Changing a minibinder against Holliday junction resolvase

The target was Holliday junction resolvase, an enzyme that cuts four-way DNA junctions.

Target sequence: MKIVVYGDPAPQGSKSFKGIHGGHAVLAESSKRVAPWRQDVKLAAEGAIEGCGDPGAWVPMDGPLLLVVVFTLPAPLSLPKRRASYPCKLPDLSKLVRSTEDALTAAGVWKDDARVVECRALKTYPVGTLGAHADALRSPGALIRVFPYLG

Starting minibinder: SAIERLEELLEELENAEEFDEEIFDKLANVLFAIIQQLNKKAQEKYMKQYMELYKAGENRDFDSVEDFVKKLKKLIKEVKEEKESQ

Folding the sequences together gives this model.
């Protein structure tokens, strides 16, 4: 199954220090960002499932699975004009995969993300940046492909 | 039905002036869903053929669009016949 999602990819389980107010540290969880991202992934996956026709035409995948995902992240305002640029900073790639897998499970793409035996994931800047991956989107989001793992 | 949706997408793919990746992606999703409805023996047989055609379509690894669509139609016909026989 191939799913294209637009939105701001967000990591699972990240926290951010926001400052001190009234003598207490204030932490803002990146969960505020992860909930919208998971909703965007879930809605796109449900749309792909609905696009298969009849209600219940899609049976959640239950075999060993291969997950392939390309995350397109927002480009910084300034990038080198003569060198390829890669998102080698937060968010961590593995945490982006984690939040995305949770949303795919909630959408009913597969029975359980534990079925994934191989994951191929990368982060890239959008189409038009020097060094953008061939599967980069023109705006932030993810290109997601799920296959049976054929050993 | 999923079969009716598959046939609509196949017609759209055939009528496009050139190979339309968005139509192919949608068709591939529907075909995958139908293959999953088959018994396990049939799933194993047709999923292997599906994966070969999917990779060819994604990589434009075919001699011509017409030859690729002919192979795709053959797989679709076999999958439909298998589903009707179950």
């Amino acid at each position: 199954m191939k799913i294209v999602v637009y939105g701001d990819p967000a990591p699972q389980g990240s926290k951010s220090f926001k400052g001190i107010h009234g003598g207490h540290a204030v932490l803002a969880e990146s969960s505020k960002r992860v909930a919208p991202w998971r909703q965007d992934v879930k809605l796109a996956a449900e749309g792909a499932i609905e696009g298969c026709g009849d209600p219940g035409a899609w049976v959640p995948m239950d075999g060993p699975l291969l997950l392939v995902v390309v995350f397109t992240l927002p480009a910084p305002l300034s990038l080198p004009k003569r060198r390829a640029s890669y998102p080698c900073k937060l968010p961590d790639l593995s945490k982006l995969v984690r939040s995305t897998e949770d949303a795919l499970t909630a959408a009913g793409v597969w029975k359980d993300d534990a079925r994934v035996v191989e994951c191929r994931a990368l982060k890239t800047y959008p189409v038009g940046t020097l060094g953008a991956h061939a599967d980069a989107l023109r705006s932030p989001g993810a290109l997601i492909r799920v296959f049976p793992y054929l050993g | 039905s999923a079969i009716e949706r598959l046939e609509e997408l196949l017609e759209e793919l055939e009528n496009a002036e050139e190979f339309d990746e968005e139509i192919f992606d949608k068709l591939a999703n529907v075909l995958f869903a139908i293959i999953q409805q088959l018994n396990k023996k049939a799933q194993e047989k047709y999923m292997k053929q599906y994966m070969e055609l999917y990779k060819a379509g994604e990589n434009r690894d075919f001699d011509s669009v017409e030859d690729f669509v002919k192979k795709l139609k053959k797989l679709i016909k076999e999958v439909k016949e298998e589903k009707e026989s179950q």

The site comprised the target's M1 and K2, a helix end and loop around C52 to M61, and the stretch from R145 to L150. The binder faced it mainly with its second and third helices. Binding was never measured; every structure and outcome here was computed.

In the first round, with the starting design as the baseline, S1Q+N29H lowered predicted affinity sharply. Binder S1 had made a backbone hydrogen bond to target D54, while binder N29 had rested on target M1 and hydrogen-bonded to the backbone of K2. The variant could not be placed reliably, so its contacts were unknown.

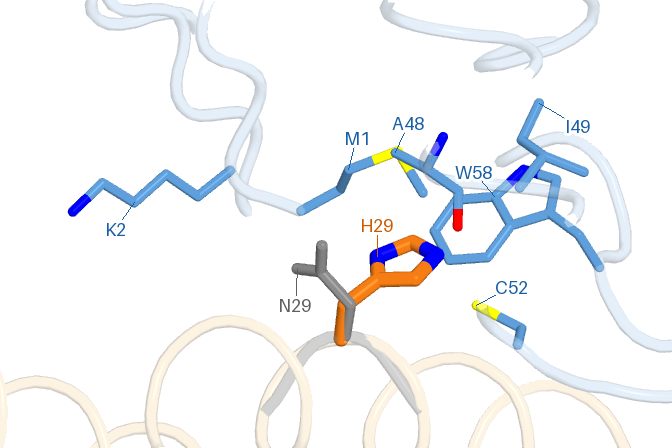
N29H, overlaid on the earlier pose near target M1 and K2, with the old side chain gray, the new orange and target residues blue. In every panel, a dashed line is a polar contact in that particular model; some don't hold up in repeat predictions, and the text doesn't count them.

The F32I+A33D variant was thought to be less able to bind. In the second helix, F32 had covered target W58, M61 and P148, but isoleucine reached only P148. Aspartate at 33 kept target W58 and lost C52. Lost packing and a charge against nonpolar side chains may both have hurt.

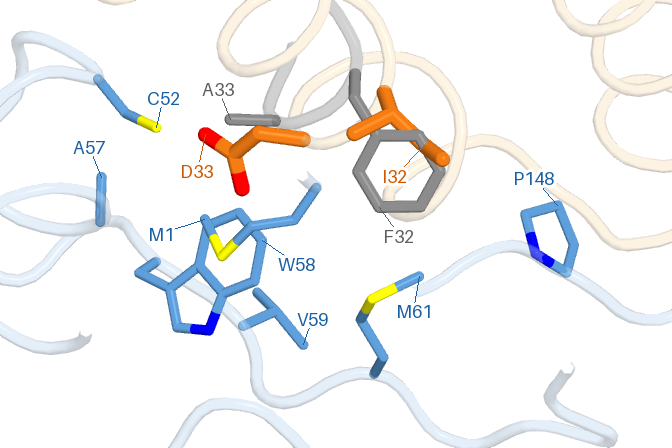
F32I+A33D near target C52, W58, M61 and P148.

F32L+Q37N was expected to raise affinity greatly, and it became the working design. Leucine traded target M61 and P148 for M1 while keeping W58. The shorter N37 only grazed target A57 and V59, giving up glutamine's hydrogen bond to the A57 backbone. Leucine may have fitted better, though the contacts did not explain so large a gain.

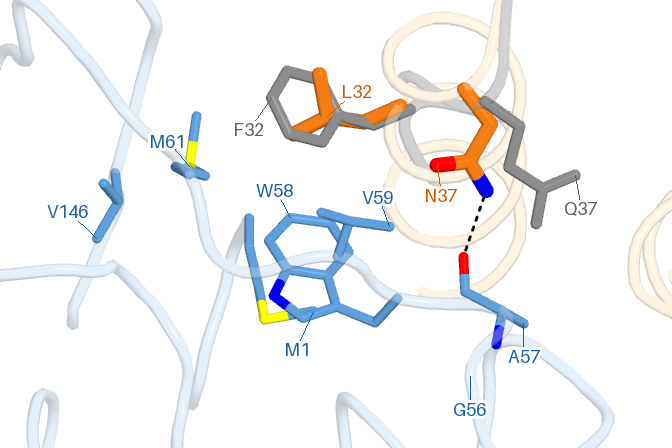
F32L+Q37N near target M1, A57, W58 and V59.

With N29D+E58L in place, the binder was predicted to bind far worse. Aspartate stayed on target M1 but, lacking an amide to donate from, lost the hydrogen bond to the K2 backbone. In the third helix, binder E58 had formed salt bridges with target K2 and R145, and leucine offered only packing on F147.

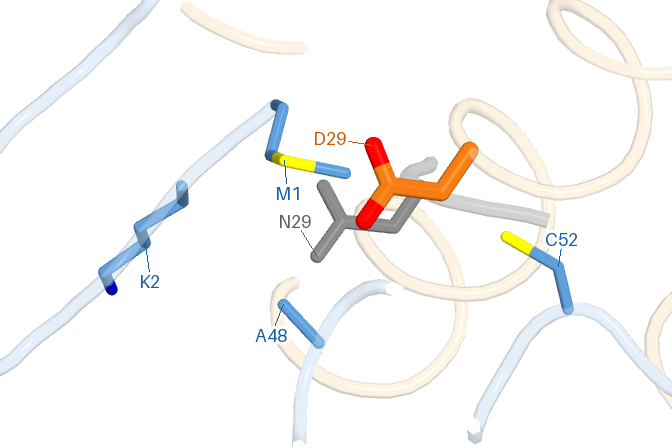
N29D near target M1 and K2.

For M51A+E58G, the computed change in binding was a large decrease. Binder position 51 left target F147 for P148 and L150, and glycine at 58 scarcely met target R145. The salt bridges were gone again, this time along with methionine's cover over an aromatic ring.

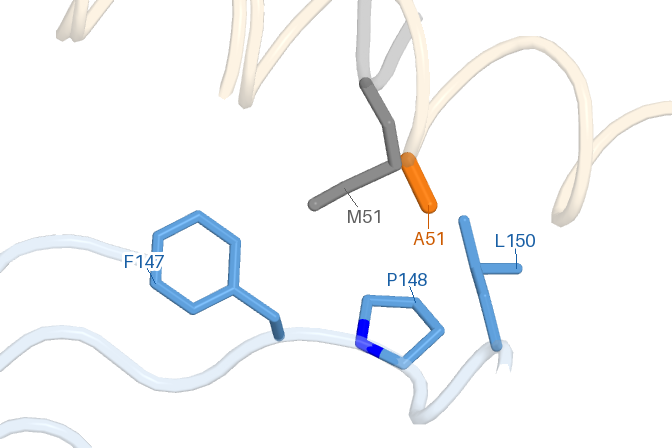
M51A near target F147, P148 and L150.

Against the working design, A33E+Y54H lowered modelled affinity steeply and left no dependable pose. Binder A33 had sat against target C52 and W58, where glutamate may have been too large and charged. Binder Y54 had lain on target R145 and F147 and hydrogen-bonded to R145, a reach histidine might not match.

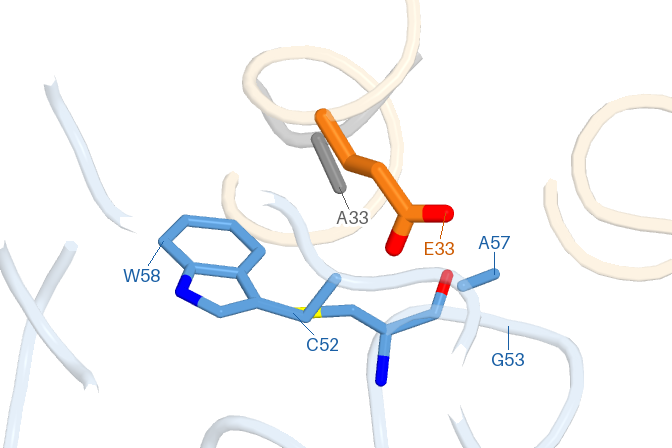
A33E near target C52 and W58.

The V30A+L32Q variant was thought to be better able to bind, and both changes were carried forward. Alanine still touched target C52, as valine had. Glutamine kept the packing on target W58 and added hydrogen bonds to the backbones of M1 and V146, while binder Y50 settled onto target F147. An amide satisfying exposed backbone groups was a plausible source of the gain, although it was never tried alone.

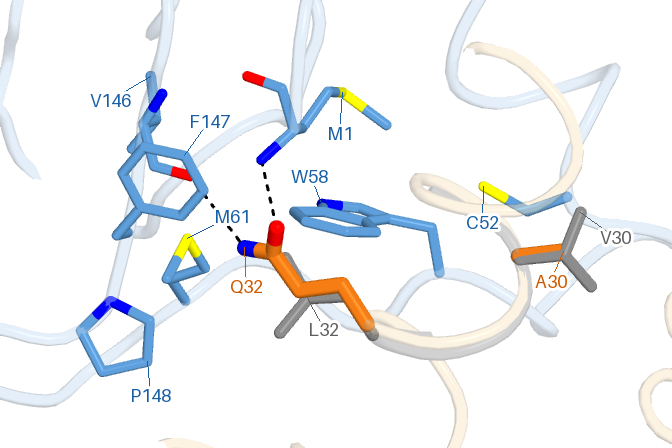
V30A+L32Q near target M1, C52, W58 and V146.

Q32R+Y54P was expected to lower affinity drastically, and no trustworthy pose emerged. Arginine replaced the amide that had bonded to target M1 and V146. Proline removed the ring lying on target R145 and F147 and may also have distorted the third helix.

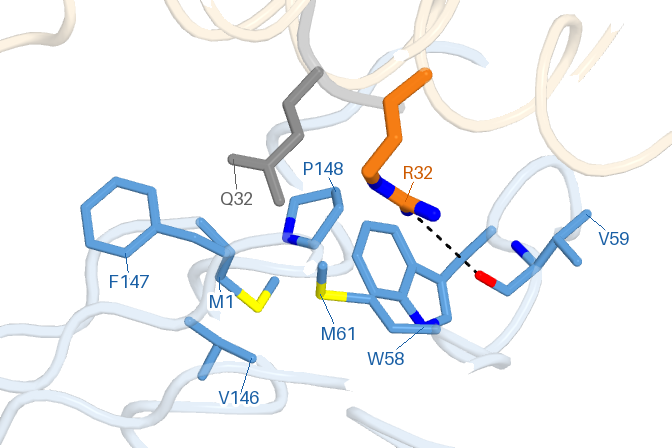
Q32R near target M1, W58 and V146.

With R5Y+N37W, predicted binding was much worse. In the first helix, tyrosine preserved arginine's hydrogen bond to the target G51 backbone and its packing on C52 and G53. Tryptophan went beyond asparagine's light touch, bonding to the target A57 backbone and packing on V59. Binder S1 lost its bond to target D54, but otherwise the contacts gave little reason for the drop.

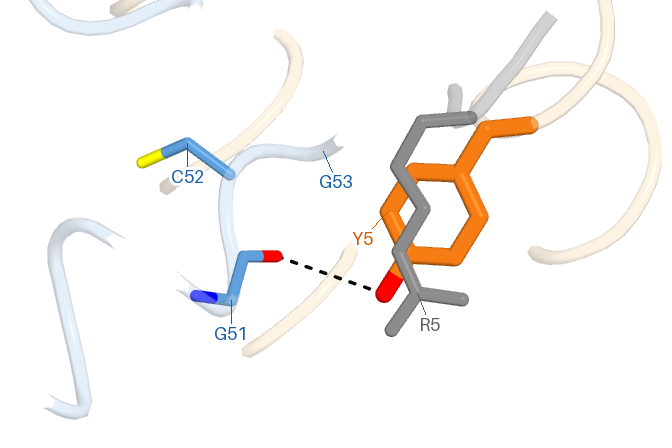
R5Y near target G51, C52 and G53.

For R5H+A30V+N37V, the computed effect was a large fall in binding. Histidine kept the bond to target G51 but no longer packed on C52 or G53, perhaps because it was shorter than arginine. Valine at 30 touched target C52 as alanine had, and valine at 37 leaned on target V59.

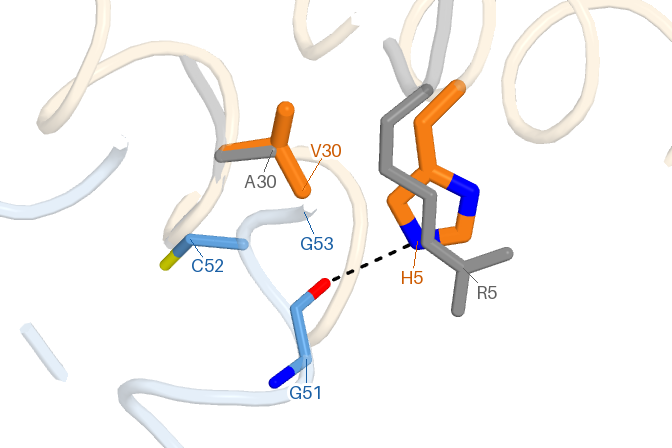
R5H+A30V near target G51, C52 and G53.

Relative to the working design, Q32R+E58Q cut predicted affinity severely, and the pose shifted. Arginine kept target W58 and reached M61 and the V59 backbone, but abandoned the bonds to M1 and V146. Neutral glutamine at 58 exchanged the salt bridges for packing on target F147, and binder D25 also lost its salt bridge to target K2.

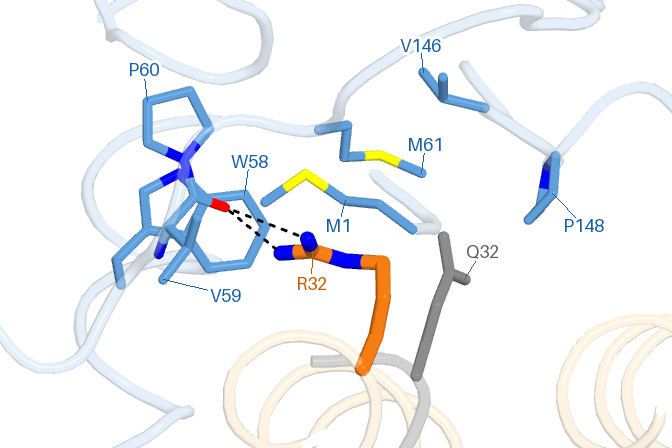
Q32R near target M1, W58, V59, M61 and V146.

The Y50M+M51N+E58W variant was thought to be far less able to bind. Binder Y50 and M51 had both packed on target F147; methionine at 50 made no lasting contact, and asparagine at 51 only brushed that patch. The new tryptophan lay against target R145 and F147 without salt bridges, suggesting that bulk could not stand in for charge.

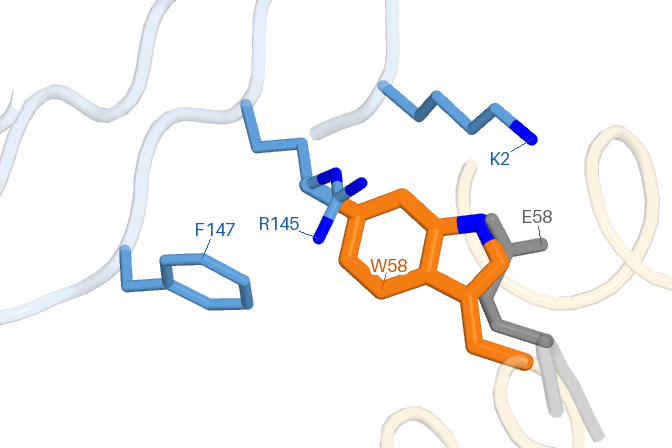
E58W near target K2, R145 and F147.

R5Q+A33K was expected to lower affinity heavily, and the model could not settle on a pose. Glutamine shortened the side chain lying along target G51 to G53, and lysine put a long, charged group against target C52 and W58. Either charge at binder position 33 had now accompanied a loss, hinting at a snug, nonpolar spot.

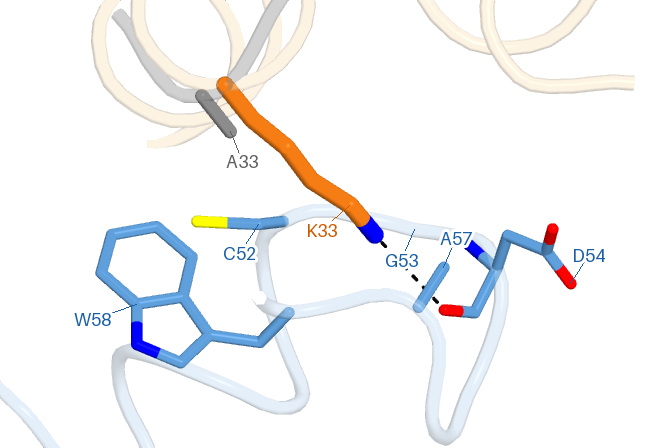
A33K near target C52 and W58.

With S1I+A30E in place, the binder was modelled as binding far worse. Isoleucine packed on target P55, and the backbone bond to D54 passed to binder A2. Glutamate kept target C52 and added a bond to the G53 backbone. However, binder R5 came off target C52 and G53, and binder Q32 came off target W58, so the new contacts may have displaced more useful ones.

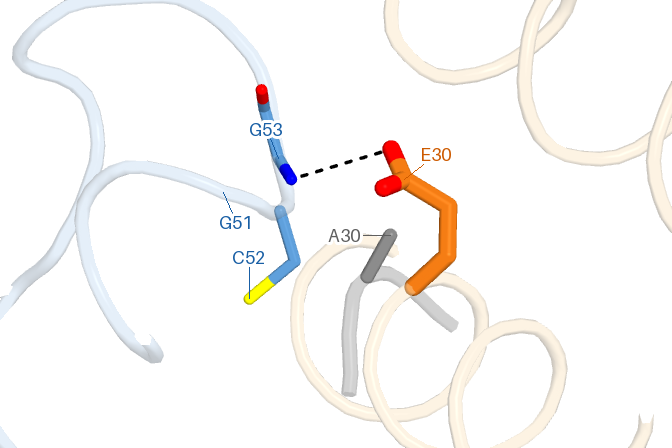
A30E near target G51, C52 and G53.

For Y50F+K55N+V65P, the computed change in binding was an increase, and this became the working design. Phenylalanine packed on target F147 as tyrosine had, while binder positions 55 and 65 made no persistent target contact before or after. Binder Q32 gained target F147, and binder M51 lost target L150. Dropping a hydroxyl may have suited this nonpolar patch, but the contacts did not reveal which change helped.

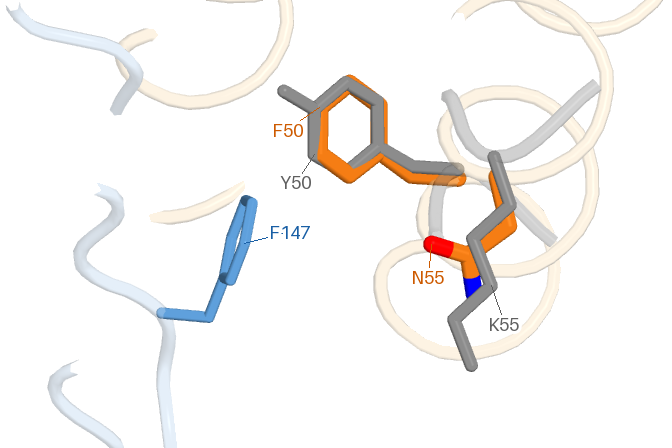
Y50F+K55N with target F147.

Compared with that design, N29D+Q36N+N37H lowered predicted affinity by a wide margin and gave no reliable pose. All lay in the second helix, where N29 had bonded to the target K2 backbone, Q36 had packed on target W58 and M61, and N37 had come to bond to the target A57 backbone. Any of these might have been disrupted.

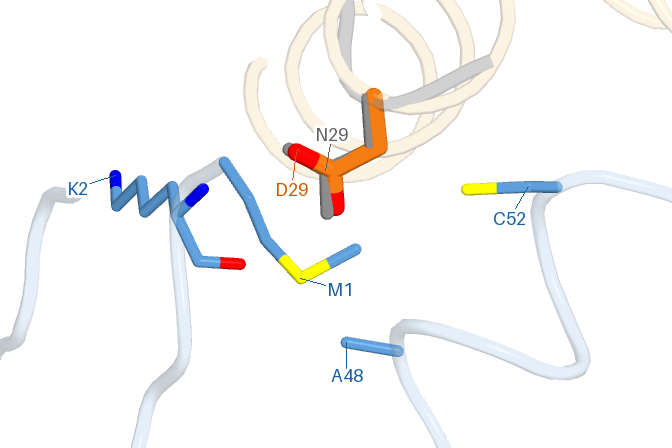
N29D, overlaid on the earlier pose near target M1 and K2.

The M47A+Y54T variant was thought to be much less able to bind. Alanine kept target L150 but lost methionine's contact with P148. Threonine held none of tyrosine's contacts with target R145 and F147, and binder Q32 and F50 also left F147. The smaller side chains probably left this patch poorly covered.

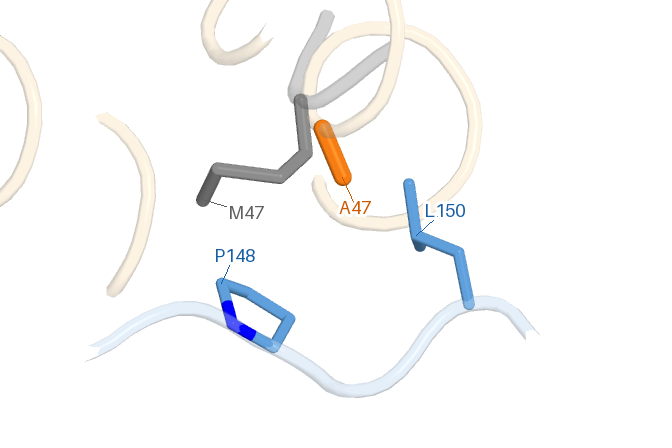
M47A near target P148 and L150.

The best design came from round 15 and was predicted to bind far better than the start, with a confidently modelled interface. It carried V30A+F32Q+Q37N+Y50F+K55N+V65P.

Final minibinder: SAIERLEELLEELENAEEFDEEIFDKLANALQAIIQNLNKKAQEKYMKQFMELYNAGENRDFDSPEDFVKKLKKLIKEVKEEKESQ

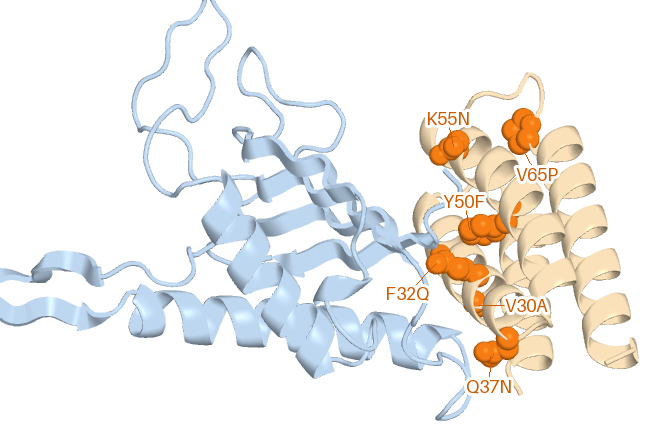
The final complex, with the target pale blue, the binder pale orange and side chains differing from the start as orange spheres.

Because changes always came in groups, lessons about single positions were inferences. In the binder's second helix, the predictions favored amides that bond to target backbone: N29 to K2, Q32 to M1 and V146, and N37 to A57. They favored small residues at binder 30 and 33 against target C52, with binder A33 and Q36 on target W58, and binder R5 along target G51 to G53.

In the third helix, they favored large nonpolar or aromatic side chains, M47, F50, M51 and Y54, over the target's F147 to L150 patch. Acidic binder D25 and E58 met target K2, and E58 also met R145. The predictions argued against removing the acid at binder 58, shrinking 47, 51 or 54, placing arginine at 32, or adding charge at 29, 30 or 33.